# Mutating a nanobody against a Blautia nucleotidyltransferase domain

The starting design is a nanobody modelled against a nucleotidyltransferase domain-containing protein from Blautia, possibly a single domain of it.

Target: MSKLMQDLIEEYVEAIKKIYGSHVRQIILYGSYARGDFRPDSDVDIMILVDMSDLELKAYAQQLSYMTYDFNMDNDLDIKPIAKSEEMESLF

Starting nanobody: QVQLVESGGGVVQAGGSLRLSCAASGSILSNYDMAWYRQAPGNVRRLVAAIGRDGSETNYEDSVRGRFTISRDNAENTVSLQMNSLKPEDTAIYYCNVGHPYVNIIYIDGSWGQGTQVTVSS

Modelled complex:
Amino acid sequence: MSKLMQDLIEEYVEAIKKIYGSHVRQIILYGSYARGDFRPDSDVDIMILVDMSDLELKAYAQQLSYMTYDFNMDNDLDIKPIAKSEEMESLF
Amino acid sequence: QVQLVESGGGVVQAGGSLRLSCAASGSILSNYDMAWYRQAPGNVRRLVAAIGRDGSETNYEDSVRGRFTISRDNAENTVSLQMNSLKPEDTAIYYCNVGHPYVNIIYIDGSWGQGTQVTVSS
């Protein structure tokens, strides 16, 4: 993955942290970008694990969607985020 | 709360070898996929190697493939990183945490150990 792409993903991670604050537990890159077999038009698959209930998580969905849309348009990317509740069982 | 303890770092000449070890208190590591990460000065923490919970699946960052070997000993409740043919660019603080051979955890909040320093002089 190029230095430019790595920098963009880091910027996106910081934007996620602004939305969810201290609730963010993990951010996971998966799919073709994690495997290294991506094409130029491949989705950037990102899972966001947060320490809140599924009901609370709904309150952030629109903000995540609008931020991601703007980020994708500004950087010519196709990030596909999925936010999921993570029950707190230590880091494991 | 699990505490992760990394050990085995040190100062070594280029071309040398080190073996890092990771232990946890309060948890059984064999229940988890695990990984080694490293952080060089001025850089973010990045994945180095990952190993599946049964030890059969491994993955490596390209710059260490063929030089580093991740392993686990579930009877000893440890995860290790054998580092051979070390280069100055391998200089970093090395950390262990949860990880997966086929996904890339790009952010983990919570319990990181203090890490173990590896310094490779030329």

Numbering runs sequentially along each chain, without an antibody scheme. The nanobody's CDR3 lies along a target strand, with N104, I106, Y107 and D109 making backbone hydrogen bonds to target L29, I27 and R25. Framework R46 forms a salt bridge with target E10, while nanobody V2 and V98 meet the target's C-terminal end.

All structures and binding effects here come from computation rather than measurement. Each step mutates the template, meaning the best nanobody so far, and is compared with it.

## The edges of the interface

Q: Y32, in CDR1, has no lasting contact with the target. What does Y32->K do?

A: It is expected to enhance affinity, and K32 joins the template. The lysine only grazes target E89, but a positive charge plausibly suits this loop, which also holds E86 and E87.

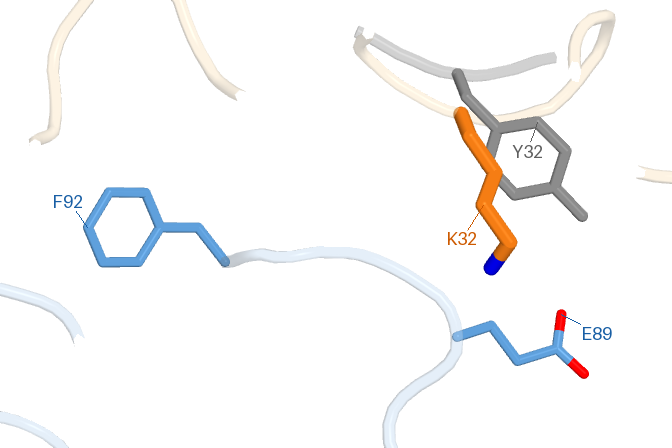
Y32->K near target E89 and F92, with the old side chain gray, the new one orange and target residues blue. The close-ups each come from a single predicted structure, whose polar contacts are dashed; the text goes by what most predictions agree on, which may be fewer bonds.

Q: N31 in CDR1 stays clear of the target, and Y102 in CDR3 brushes target A34. What follows from N31->D with Y102->V?

A: Predicted affinity is essentially unchanged, so the template stays. Neither new residue holds a contact, and the old ones probably contribute little.

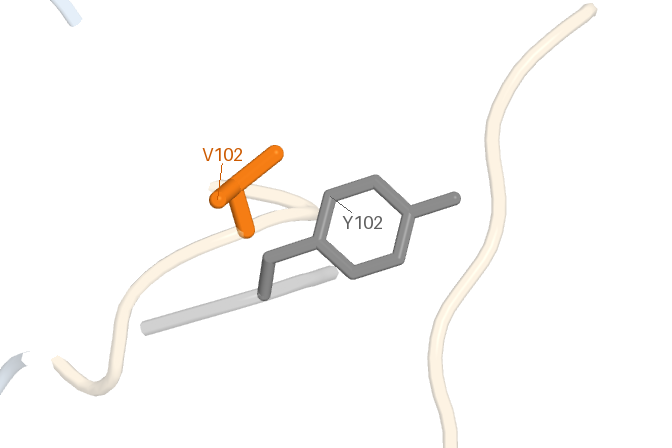
Y102->V, with no target residue near enough to draw.

## CDR3 and its surroundings

Q: Y107 rests against target V13, K17, V24 and I27, and its backbone bonds to I27. How does Y107->N fare?

A: Predicted binding is far weaker, and the mutation is dropped. No reliable pose emerges. Asparagine is probably too small and polar to cover the largely nonpolar patch between the target's helix and strand.

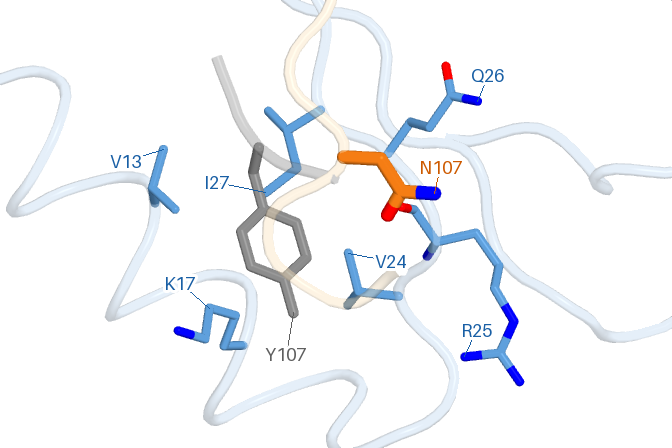
Y107->N laid onto the template's pose, with target V13, K17, V24, R25, Q26 and I27.

Q: K32 skims target E89, and N104 makes a backbone bond to target L29. What about K32->Y with N104->R?

A: Predicted affinity holds level, and neither mutation is kept. Y32 lies against target L91 and bonds to its backbone, while R104 keeps the L29 bond and leans on that residue. Nanobody V2 gains target F92, but I105 loses target I28. These changes may offset one another.

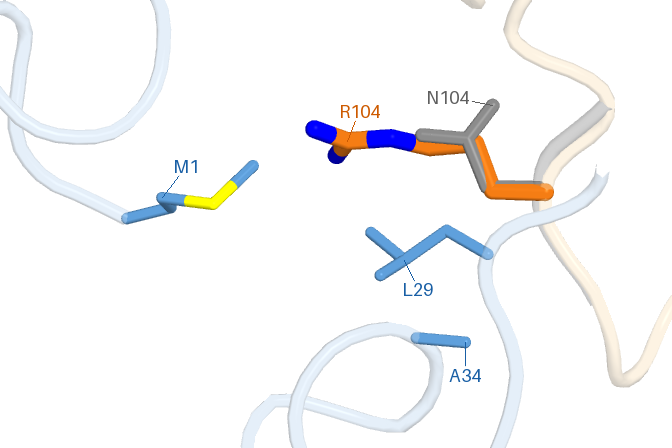
N104->R beside target M1, L29 and A34.

Q: Next to N104 and its bond to target L29, I105 sits against target Q26 and I28. What happens with N104->P and I105->L?

A: The pair is expected to reduce affinity sharply and is discarded. The complex cannot be modelled with confidence. Proline restricts the backbone and lacks an amide hydrogen, which could disrupt strand pairing, though the leucine may share responsibility.

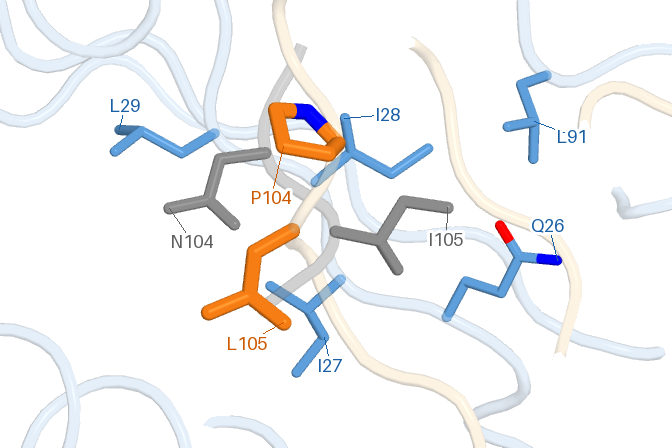
N104->P and I105->L laid onto the template's pose, with target Q26, I27, I28, L29 and L91.

Q: R53 in CDR2 lightly touches target L91, as I108 does target R25. What is the effect of R53->K with I108->E?

A: Predicted affinity is much lower, so the template stands. With no dependable pose, the cause is uncertain. Glutamate might seem a good partner for target R25, but it could unsettle CDR3, and its effect cannot be separated from the lysine's.

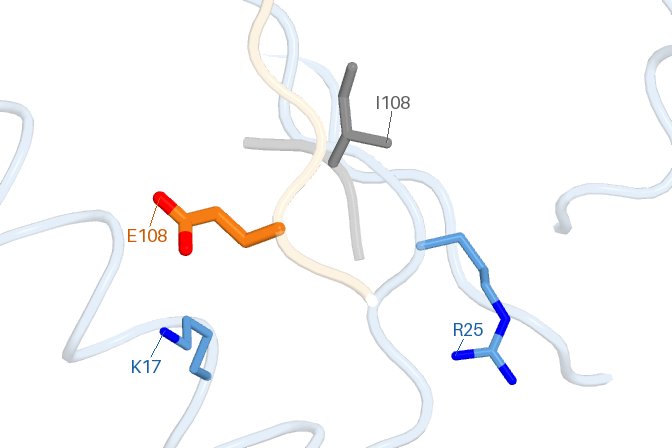
I108->E laid onto the template's pose, near target K17 and R25.

Q: N104 holds target L29 through its backbone. What does N104->R do alone?

A: Predicted binding is about the same, and N104 stays. Arginine preserves the bond and adds contact with L29, while I105 again loses target I28. A backbone bond can survive a side-chain swap, which probably explains the tolerance here.

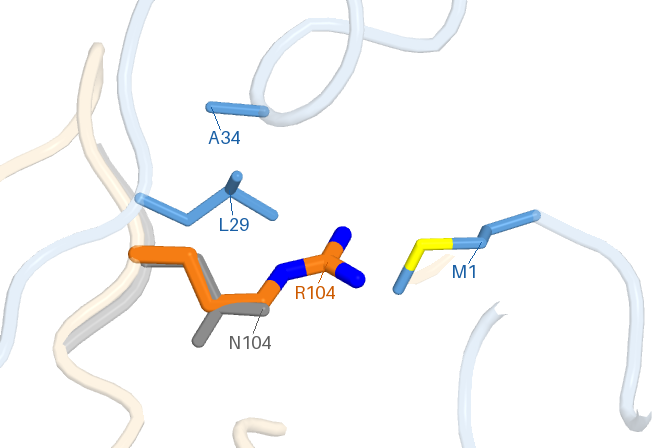
N104->R with target M1, L29 and A34.

Q: N104 pairs with target L29, and I105 covers target Q26 and I28. How do N104->S and I105->N fare together?

A: Predicted binding is much weaker, and both are set aside. The nanobody finds no convincing placement. Trading strand-favoring isoleucine for asparagine may loosen this segment, but neither mutation is tested alone.

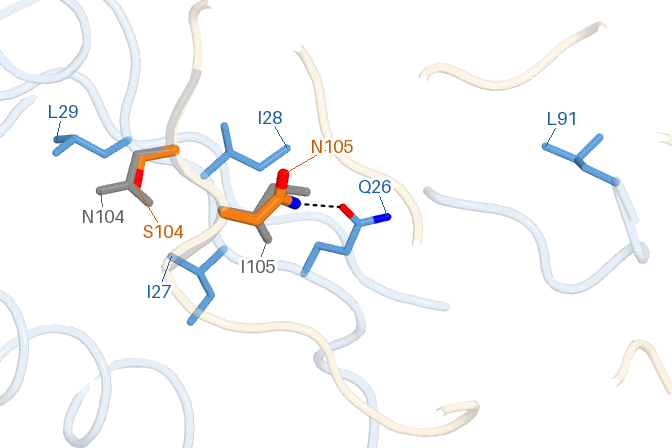
N104->S and I105->N with target Q26, I27, I28, L29 and L91.

Q: I106 nestles among target V13, I27 and L29 and bonds to the I27 backbone. What comes of I106->L?

A: Predicted affinity is higher, and L106 enters the template. Leucine keeps those contacts and also reaches target I9 in the helix. Nanobody N104 settles against target L29, while Y107 gives up target V13. Branching farther from the backbone seems to let leucine fill this hydrophobic pocket more fully.

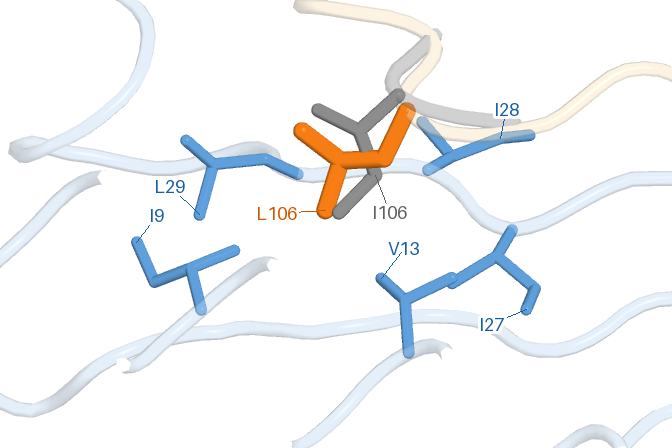
I106->L among target I9, V13, I27, I28 and L29.

Q: Y107 now lies against target K17, V24 and I27, still bonded to the I27 backbone. What does Y107->W bring?

A: It is expected to reduce affinity, so tyrosine remains. Tryptophan keeps these contacts and adds target V13 and R25, but I105 loses target I28. The larger ring may push the neighboring strand out of position, so touching more need not mean fitting better.

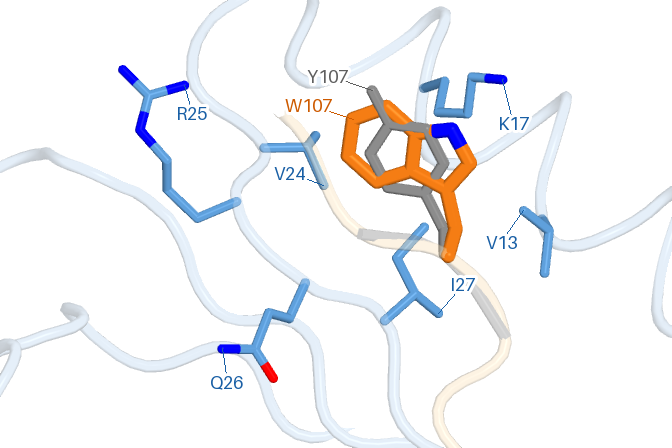
Y107->W with target V13, K17, V24, R25, Q26 and I27.

Q: I105 rests on target I28. What is the result of I105->T?

A: Predicted affinity hardly moves, and I105 is retained. Threonine makes only glancing contact with target Q26, I27 and I28. Like isoleucine, it branches at the beta carbon, unlike the leucine and asparagine tried earlier. Supporting a strand shape may therefore matter more here than close packing.

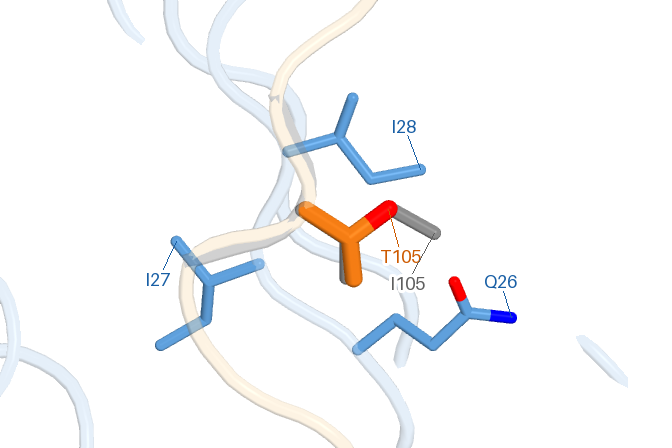
I105->T beside target Q26, I27 and I28.

## CDR2 and the paired strand

Q: Neither G52 nor E57, both in CDR2, keeps contact with the target. What do G52->S and E57->R do?

A: Predicted binding is stronger, and both pass into the template. Neither new residue engages the target, although I105 regains target Q26. The contacts do little to explain the gain. Reversing a negative charge might suit this acidic target, but neither mutation can be credited alone.

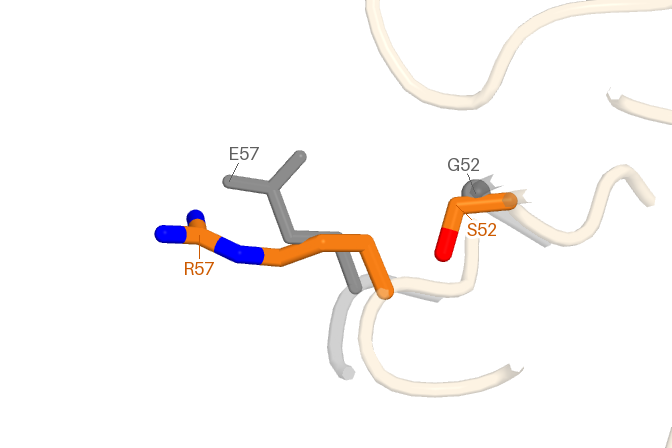
G52->S and E57->R, with no target residue close enough to show.

Q: N104 bonds to and leans on target L29, while L106 touches target I9, V13, I27 and L29. What about N104->R with L106->I?

A: Predicted affinity is lower, and the template is unchanged. The backbone bonds survive, but position 104 no longer rests on L29, I106 falls short of I9, and I105 loses target I28. Either mutation could contribute.

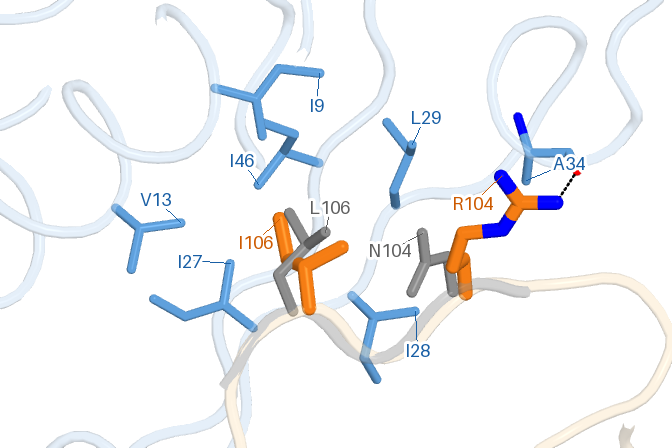
N104->R and L106->I with target I9, V13, I27, I28, L29, A34 and I46.

Q: With L106 left in place, how does N104->R alone affect a template whose N104 bonds to and touches target L29?

A: Predicted binding is weaker, so N104 is kept. Arginine maintains both interactions, but I105 loses target Q26 and I28. Since asparagine now rests on L29 itself, arginine may have nothing to add while still disturbing its neighbor. A mutation that is neutral in one template can be costly in another.

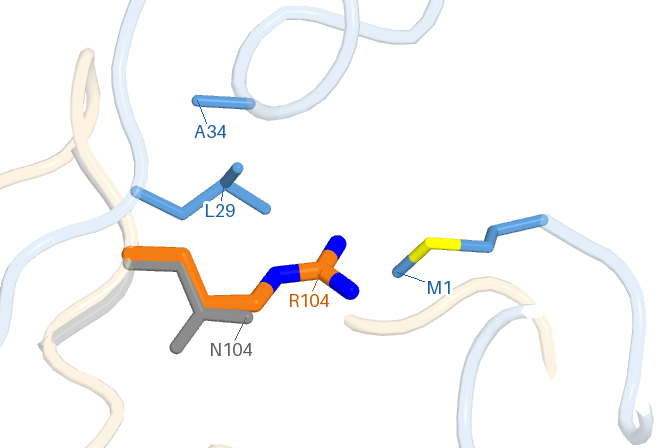
N104->R alongside target M1, L29 and A34.

## The end of CDR3 and the target's C-terminal loop

Q: I108 makes only faint contact with target R25. What does I108->S do?

A: It is expected to reduce affinity greatly and is not adopted. Serine brushes target R25 and Q26. Elsewhere, nanobody R46 loses its salt bridge to target E10 and its proximity to like-charged K3, and N104 no longer rests on target L29. The local contacts do not explain so large a drop; isoleucine may help support CDR3 in this pose.

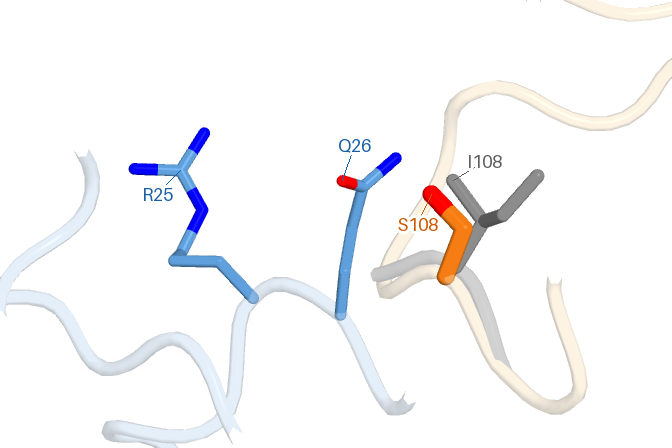
I108->S near target R25 and Q26.

Q: I108 grazes target R25, and G110 has no regular target contact. What happens when I108->S comes with G110->F?

A: Predicted affinity is higher, and the pair becomes part of the template. S108 again brushes target R25 and Q26, and F110 holds no target contact, but the pose shifts. Framework V44 and R46 leave target E10, while K32 forms a salt bridge with target E86, despite nearing positively charged R25.

Comparison with the previous step shows that G110->F makes the difference when S108 is present. Replacing flexible glycine may reshape the base of CDR3. Whether S108 is needed remains untested.

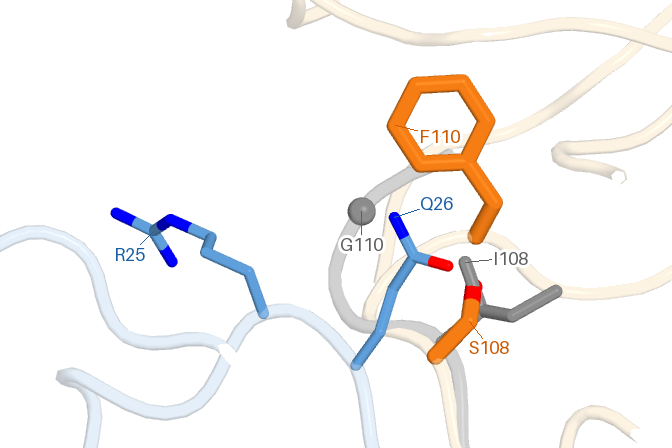
I108->S and G110->F with target R25 and Q26.

Q: K32 now touches target E86 and forms a salt bridge with it, close to target R25. How does K32->Y fare here?

A: Predicted binding is far weaker, and K32 stays. Tyrosine lies against R25 but cannot form the salt bridge. Nanobody D33 loses its bond to target L91, and R53 lets go of target E86 and S90. New contacts from nanobody N59, H100 and Y102, to target L91, Q26 and I28 respectively, evidently do not compensate. Lysine seems to anchor the shifted pose, which would explain why its removal matters more than before.

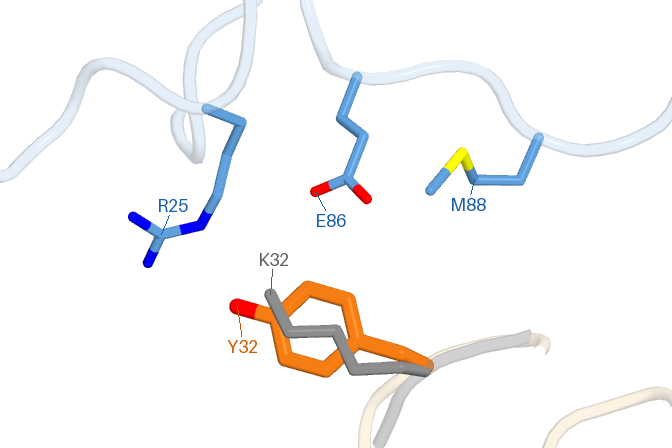
K32->Y with the template laid onto the new pose, showing target R25, E86 and M88.

## The whole interface

The best design overall carries Y32->K, G52->S, E57->R, I106->L, I108->S and G110->F. Its predicted affinity is much higher than the starting nanobody's, and its interface is modelled with confidence.

Final nanobody: QVQLVESGGGVVQAGGSLRLSCAASGSILSNKDMAWYRQAPGNVRRLVAAISRDGSRTNYEDSVRGRFTISRDNAENTVSLQMNSLKPEDTAIYYCNVGHPYVNILYSDFSWGQGTQVTVSS

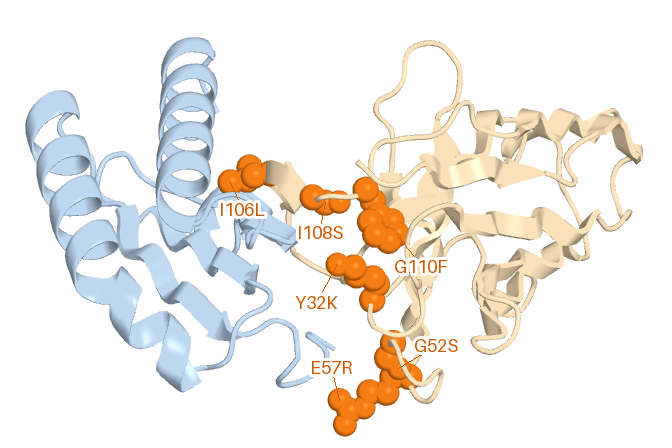
The final complex, with the target pale blue, the nanobody pale orange and side chains that differ from the start as orange spheres.

The predictions favor a CDR3 strand whose backbone pairs with target R25, I27 and L29. They prefer leucine at nanobody position 106, in the pocket of target I9, V13, I27 and L29, and tyrosine at 107, against target K17, V24 and I27. Asparagine suits 104, and beta-branched isoleucine or threonine suits 105. Nanobody D109 adds a salt bridge to target R25, though no step tests it.

At the target's C-terminal loop, the predictions favor a positive side chain, K32, facing target E86. Nanobody D33 and R53 supply hydrogen bonds to this loop, and A50, S52, R57 and P101 gather around target F92. F110 appears to help indirectly.

The predictions argue against asparagine or tryptophan at 107, arginine at 104 in the later template, and tyrosine at 32 in the shifted pose. They also disfavor serine at 108 without F110, and the paired changes at 104 and 105 or at 53 and 108.